# Tuning an antibody Fv against a Rhizobium XRE family regulator

The target, an XRE family transcriptional regulator from Rhizobium (possibly one domain of it): MIKRIPPHILAAARVAAKLSQEDLAARADVSRHTIMRAEEKGVGLESQVAIEMALKDAGVVIFEAEPDSLLFGIREIKSSD

The starting antibody Fv: VH: EVQLQQSGAELVRPGALVKLSCKASGFKKTFRSVHWVKQRPEQGLELIGWILVRFGVAIYDPKFQDKASITADTSSNTAYLQLSSLTSEDTAVYYCARGNYGYLPYWGQGTTLTVSS VL: DIKMTQSPSSMSASLGESVTITCKASRDVDQENSWYQQKPWKSPKTLIYYTDKLEDGVPSRFSGSGSGQDYSLTISSLESDDTATYYCLQLFYFPLTFGSGTKLELK

The predicted pose of the binder on its target:
């Protein structure tokens, strides 16, 4: 099941990936406005998945800290850049 | 000039497997997502699932999780819907639609699948 | 699953009238609502996206509105070519869900 990621977690993941909002928007193939919305109040699932995959390609993964906790963590991985 | 061209009609037996295709042409960029939609005779539209083409991630409506497999080939700009263990309930027109995050601007012409014993 | 309750299921109207079709979402879908027209034996055609944005080539007599859980499509100055089935769609929650459709006939 795909869960909604809190806006502050998305913002933290982007910063951890060393990406500007514009950089992330280009990688996720969404508008910068979409990234701004995602980090302020959230976006729909299609946009969230695109953002998550762009972050993963840039070396950052968001994961649920514990099953059904609604607590999320951020992990660095090897970038596919 | 922008087109989603779907593969031709299929007549198959119960229990068979079929793979439907949806080829995009005339787009300036590779398509972002492709959705597959089922419409049974004289019924409404029902989403099967979608694939986020750039990343190869497919997401399914739980009703279709064990029925459908969605893939894409970016080099040919083609998406696929594979349906398995076919029954009469799978008799329908299947549409592909190109997503643009938040709506479905382009639709294919539909592929008629008939499952008969 | 998010349910899109579309009403009415069918309607008749006269040329030149205005009609409104509604969809109520079971949860707030943050204006990620779109509207589609489908004529017999044809694939759906996009009319409205992001609740109130008109798709290129769609006449301005089609309009959309809404927020939160409540969305509508209005067709003003009805023409015979508007005979079709209309569907709403939400794309904010998984799974993405269509309304059940509204069949519009012109007298």
């Amino acid at each position: 099941m795909i869960k909604r990621i809190p806006p502050h977690i998305l913002a933290a993941a982007r910063v951890a990936a060393k990406l500007s909002q514009e950089d992330l928007a280009a990688r996720a193939d969404v508008s910068r406005h979409t990234i701004m919305r995602a980090e302020e109040k959230g976006v729909g699932l299609e946009s969230q998945v695109a953002i998550e995959m762009a972050l993963k390609d840039a070396g950052v993964v968001i994961f649920e800290a514990e099953p059904d906790s609604l607590l999320f963590g951020i992990r660095e991985i090897k970038s596919s850049d | 000039e922008v087109q989603l061209q779907q593969s031709g009609a299929e007549l198959v037996r119960p229990g068979a497997l079929v793979k439907l295709s949806c080829k995009a042409s005339g787009f300036k960029k590779t398509f972002r997502s492709v959705h597959w939609v089922k419409q049974r005779p004289e019924q409404g539209l029902e989403l099967i699932g979608w694939i986020l083409v750039r990343f190869g991630v497919a997401i399914y409506d739980p009703k279709f999780q064990d029925k459908a497999s969605i893939t894409a080939d970016t080099s040919s700009n083609t998406a696929y819907l594979q349906l398995s263990s076919l029954t009469s309930e799978d008799t329908a027109v299947y549409y592909c639609a190109r997503g643009n995050y938040g709506y479905l601007p382009y639709w294919g012409q539909g592929t008629t699948l008939t499952v008969s014993s | 699953d998010i349910k899109m309750t579309q009403s009415p299921s069918s309607m008749s109207a006269s040329l030149g009238e205005s009609v409104t079709i509604t969809c109520k979402a079971s949860r707030d879908v943050d204006q990620e609502n779109s509207w589609y027209q489908q004529k017999p034996w044809k694939s759906p055609k996009t009319l409205i996206y992001y609740t109130d944005k008109l798709e290129d080539g769609v006449p301005s007599r089609f309009s959309g509105s809404g927020s939160g859980q409540d969305y509508s499509l209005t067709i003003s100055s009805l023409e015979s070519d508007d005979t079709a089935t209309y569907y709403c769609l939400q794309l904010f929650y998984f799974p993405l869900t269509f309304g059940s459709g509204t069949k519009l006939e012109l007298k």

The site comprised target helix residues R27, A28, R37, K41, L45 to S47, V49, A50, M53, A54 and D57, and loop residues I2, R4, D29, V30 and G42 to G44. At the start, heavy CDR-H2 lay against V49, A50, M53 and A54, heavy S33 hydrogen-bonded to E46, and the light chain reached R4 and G44.

All structures and binding outcomes here came from computational prediction, not from experiment. Numbering runs sequentially along each chain. Antibody residues are marked heavy or light, and unmarked residues belong to the target. Each mutant was compared with its parent, the best design up to that point.

## The M53 helix and the L45 patch

Heavy F55W was expected to enhance affinity. The phenylalanine had rested on A50, M53 and A54. Tryptophan kept those contacts, reached A28 and hydrogen-bonded to D57, so its broad ring and indole NH probably suited a nonpolar surface with an acidic edge. Light E32 also gained a salt bridge to R37. This mutant became the parent.

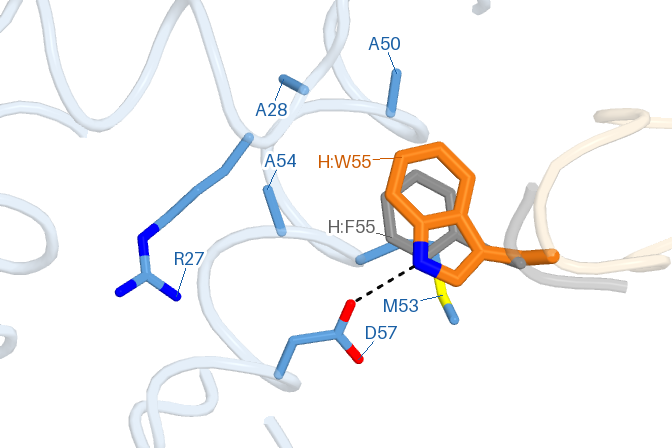
Heavy F55W beside target A28, A50, M53, A54 and D57, with the old side chain gray, the new one orange and target residues blue. These views use one predicted model apiece and draw its polar contacts as dashes; some don't hold up in repeat predictions, and the text doesn't count them.

For heavy W55L/G99H with light F92D, a sharp drop in affinity was predicted, and no reliable pose emerged. The mutant removed the tryptophan's ring and hydrogen bond, enlarged a glycine near E46 and replaced an aromatic lying against R4 with an acid. The loss could not be assigned to any one mutation.

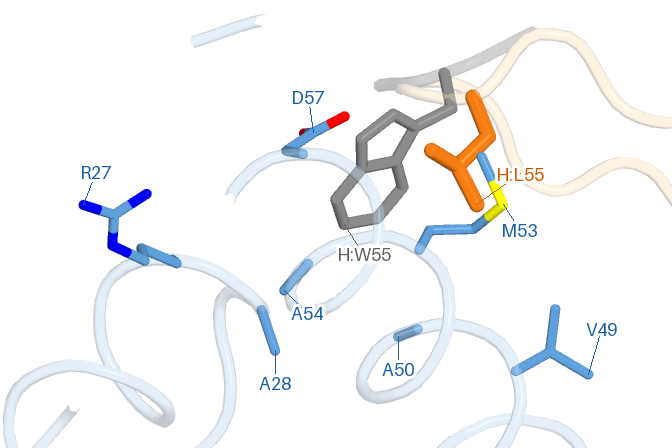
Heavy W55L, laid onto the parent's pose, near target A50, M53, A54 and D57.

Light F94M was expected to reduce affinity. Phenylalanine had packed against L45, whereas methionine only grazed L45 and E46. A flat, rigid ring apparently covered this leucine better than a flexible chain did, and the parent was kept.

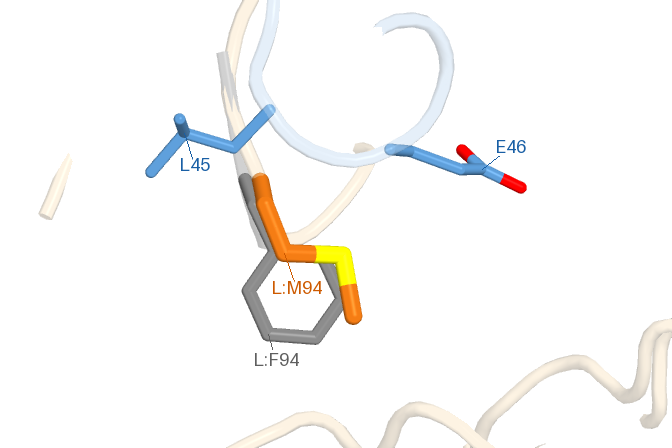
Light F94M near target L45 and E46, with the parent laid onto the mutant's pose.

## The heavy loops around E46

Heavy L52I/N100P/Y101R was expected to reduce affinity severely and gave no dependable pose. Heavy L52 had packed on V49 and A50, while the other two positions had only brushed the surface around E46. Proline may have distorted CDR-H3, but without a pose or separate mutants the cause stayed open.

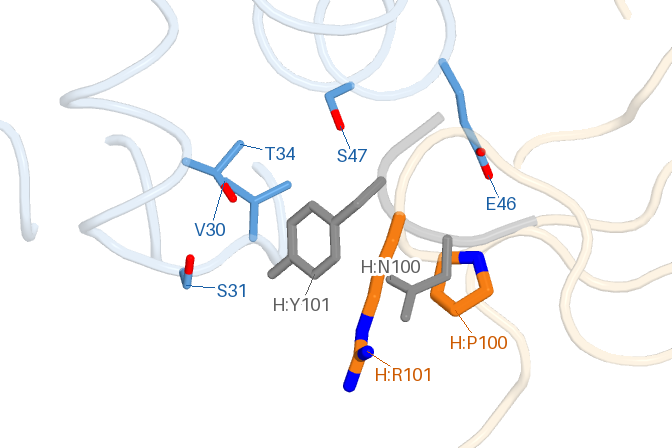
Heavy Y101R and N100P, laid onto the parent's pose, near target V30, S31, T34, E46 and S47.

Heavy G99H alone left predicted affinity about unchanged. Glycine had scarcely reached E46, and histidine both packed against it and hydrogen-bonded to it, yet the added contact brought no benefit and was not kept. This suggested that the earlier loss with heavy G99H owed more to its companion mutations.

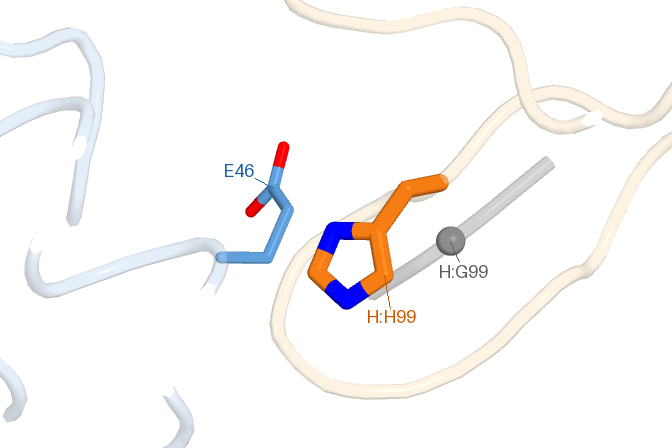
Heavy G99H beside target E46.

Heavy Y101D was expected to enhance affinity. The tyrosine had made only glancing contact with V30, S31, E46 and S47, whereas aspartate hydrogen-bonded to S31 and T34. A short carboxylate plausibly matched these hydroxyl-bearing residues better than a loosely placed ring. The mutation was carried forward.

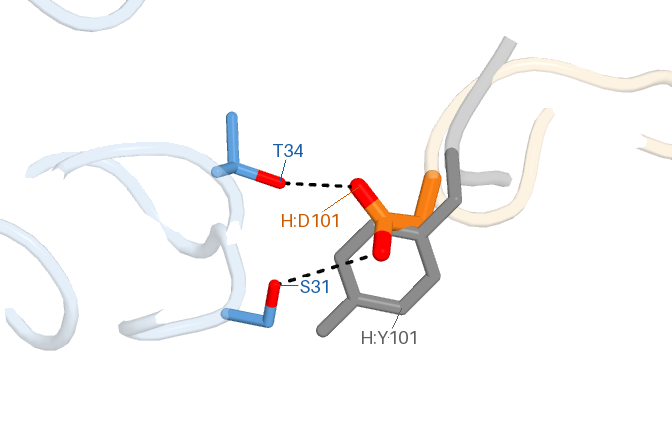
Heavy Y101D near target S31 and T34, with the parent laid onto the mutant's pose.

A large loss of affinity was predicted for heavy K29A/S33P/D101L with light F92L, which could not be placed confidently. Heavy K29 had hardly touched D29, but the other substitutions removed side chains that hydrogen-bonded to E46, S31 and T34, and a ring lying against R4, G42 and V43. Any of these could have mattered.

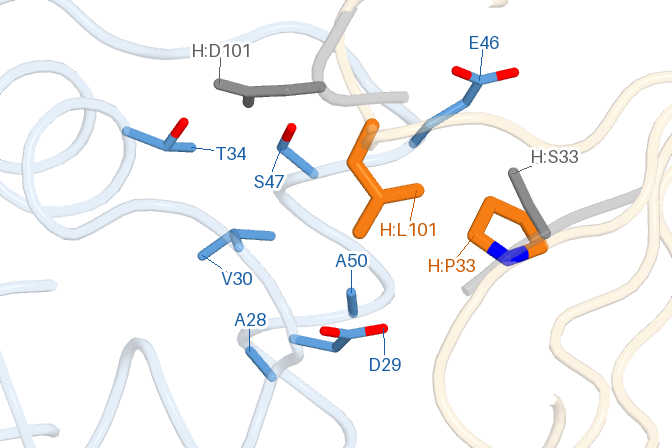
Heavy D101L and S33P near target D29, V30, T34, E46 and S47.

With heavy L52F/Y103H, affinity was expected to rise, and both mutations entered the parent. Phenylalanine kept the leucine's packing on V49 and A50 and extended it to E46, while heavy position 103 had no stable target contact before or after. Elsewhere, light L91 gained a backbone hydrogen bond with L45 and light F94 reached I2, but heavy D101 lost its bonds to S31 and T34. The gain may have reflected this wider resettling.

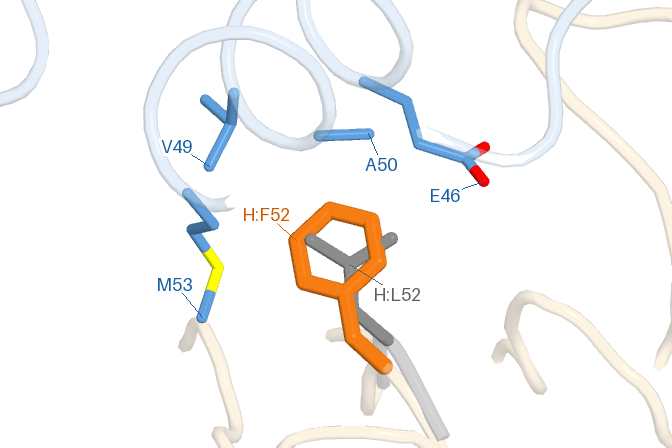
Heavy L52F beside target E46, V49, A50 and M53.

Heavy H35R was expected to reduce affinity and was dropped. It turned the histidine's hydrogen bond to E46 into a salt bridge, so the contacts did not explain the loss. Perhaps the long, charged arginine was costly to accommodate there.

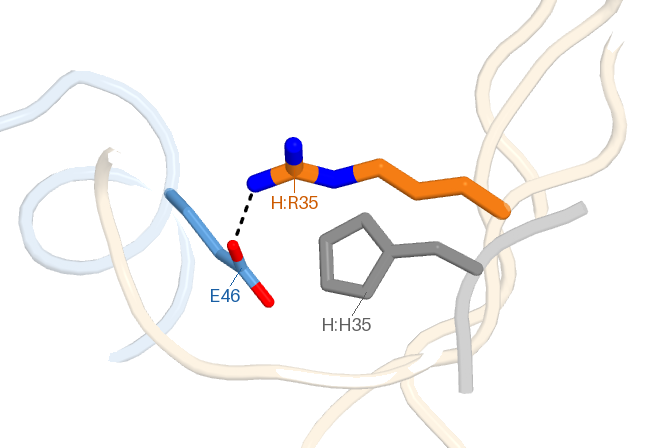
Heavy H35R beside target E46.

Heavy R32K/G102D was expected to enhance affinity and became the parent. Lysine retained the arginine's contacts with D29 but gave up A50 and a salt bridge to E46. Where glycine had made no lasting contact, aspartate hydrogen-bonded to S47 and to the backbone of G44, E46 and S47. Exposed backbone NH groups at the start of a helix suit a carboxylate, which may have outweighed the nearby negative charge of E46, although neither mutation was tested alone.

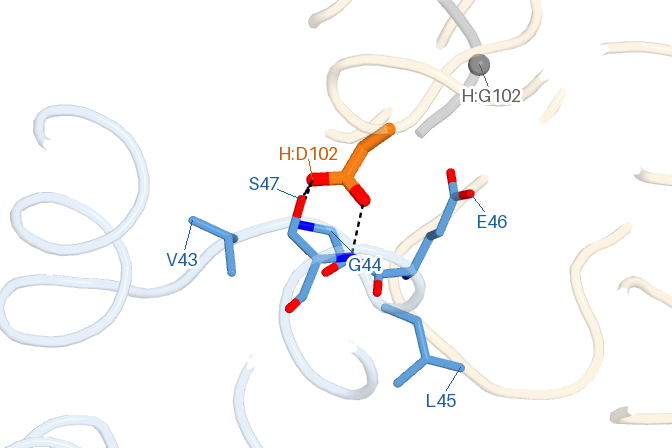
Heavy G102D near target V43 to S47, with the parent laid onto the mutant's pose.

Predicted affinity fell steeply with heavy W50Y/D102S. Both the tryptophan and the tyrosine touched the target only lightly, but serine held none of the aspartate's contacts, and light E32 lost its hold on V43 and G44. This pointed to the aspartate's importance, though heavy W50Y may have contributed.

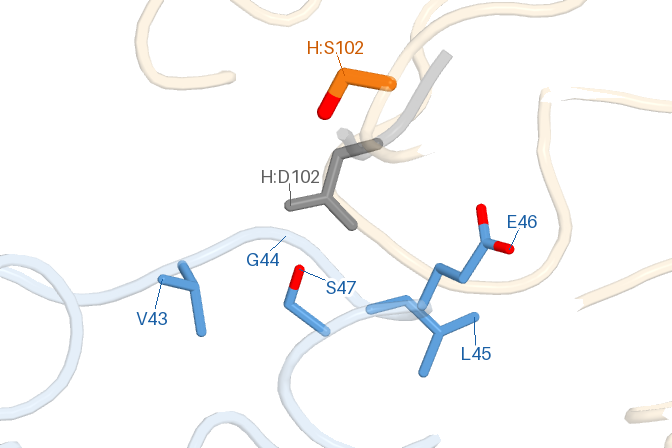
Heavy D102S near target V43 to S47.

## The flanks, from D57 to I2 and R37

Heavy W55F with light F92W was expected to make little difference to affinity, so the parent stayed. Heavy position 55 lost its A50 packing and its hydrogen bond to D57, while light W92 kept the R4 contacts and added G42 and V43. A loss on one flank may have offset a gain on the other.

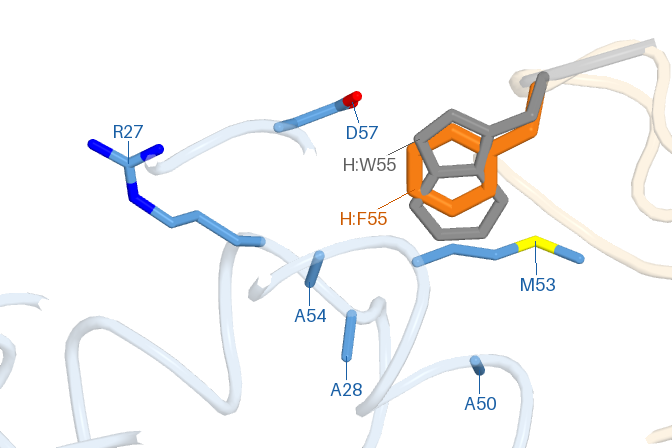
Heavy W55F beside target A50, M53, A54 and D57.

Light F94H also had no clear effect on predicted affinity and was not adopted. Histidine packed on M1, I2 and L45 just as phenylalanine had. Considered alongside methionine, this suggested that a ring mattered more here than hydrophobicity.

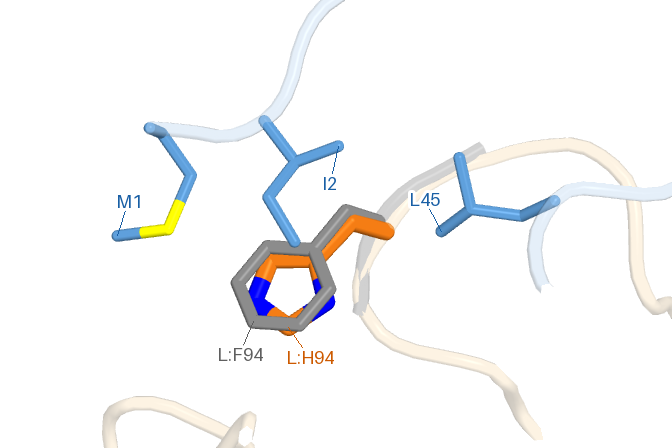
Light F94H beside target M1, I2 and L45.

Light V29I/E32Y/F94H was expected to enhance affinity, and all three mutations were kept. Light position 29 remained without steady contact. Tyrosine replaced the glutamate's salt bridge to R37 with a hydrogen bond and still packed on V43 and G44, though the bond to the G44 backbone was lost. The histidine now hydrogen-bonded to the backbone of I2. Since light F94H alone had been neutral, the gain probably depended on at least one of its partners.

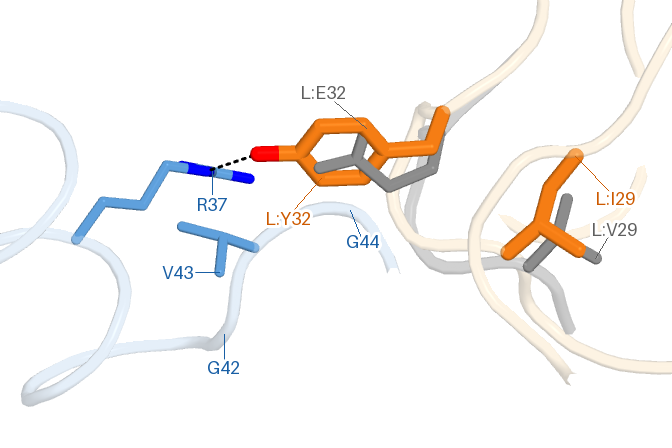
Light E32Y and V29I with target R37, G42, V43 and G44.

Heavy F52A/V57L/L104I with light D30E was likewise expected to enhance affinity. Alanine gave up the phenylalanine's packing and only skimmed V49, heavy L57 lay on M53 as valine had, and heavy position 104 still made no steady contact. Light E30 traded a salt bridge to R37 for a hydrogen bond through its own backbone. Meanwhile heavy S33 and heavy W50 packed on E46, and heavy K32 formed a salt bridge with D29. The smaller heavy residue 52 may have let its neighbours settle closer, but no single mutation could be credited.

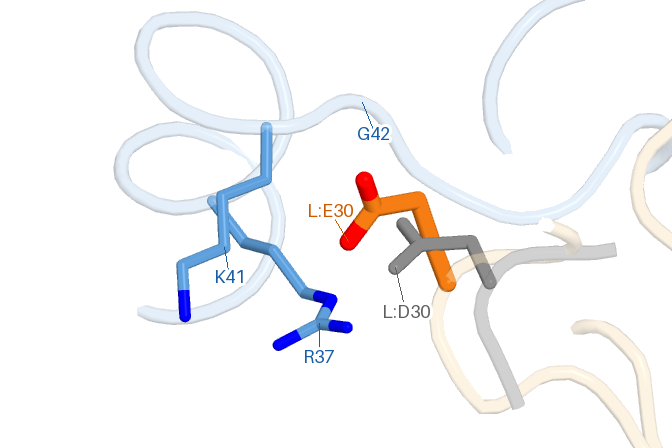
Light D30E near target R37, K41 and G42.

## What the target asked of a binder

That last mutant was the best overall, with a confidently modelled interface and an expected affinity far above that of the start.

Its sequences: VH: EVQLQQSGAELVRPGALVKLSCKASGFKKTFKSVHWVKQRPEQGLELIGWIAVRWGLAIYDPKFQDKASITADTSSNTAYLQLSSLTSEDTAVYYCARGNDDHIPYWGQGTTLTVSS VL: DIKMTQSPSSMSASLGESVTITCKASRDIEQYNSWYQQKPWKSPKTLIYYTDKLEDGVPSRFSGSGSGQDYSLTISSLESDDTATYYCLQLFYHPLTFGSGTKLELK

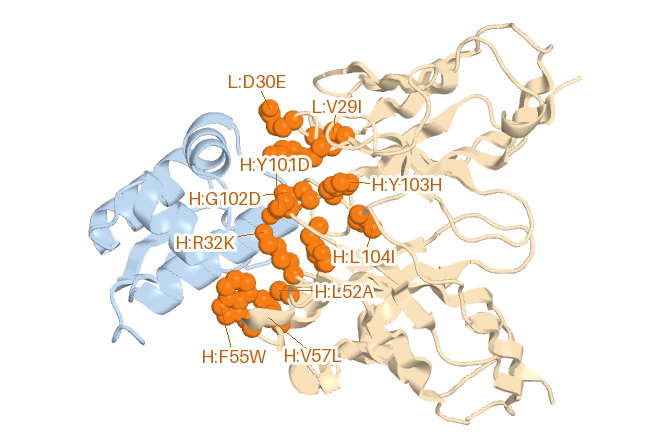
The final complex, with the target pale blue, the binder pale orange and side chains that differ from the start as orange spheres.

At the centre, the predictions favored an aspartate at heavy 102 facing the G44 to S47 backbone, with heavy S33 hydrogen-bonding to E46 and heavy W50 packing on L45, E46 and V49. Aspartate was also preferred to tyrosine at heavy 101, although its contacts shifted. On the M53 helix they favored a large aromatic at heavy 55, with tryptophan able to hydrogen-bond to D57, and an aliphatic residue at heavy 57. Bulk at heavy 52 was dispensable in the final setting.

On the light side, the favored designs placed rings at 92 against R4, at 94 against I2 and L45, and at 32 against R37, V43 and G44.

The predictions argued against methionine at light 94 and arginine at heavy 35, and, less certainly, against combinations that put proline into the heavy loops or removed the aspartate at heavy 102. An extra hydrogen bond or salt bridge to E46 did not by itself raise expected affinity.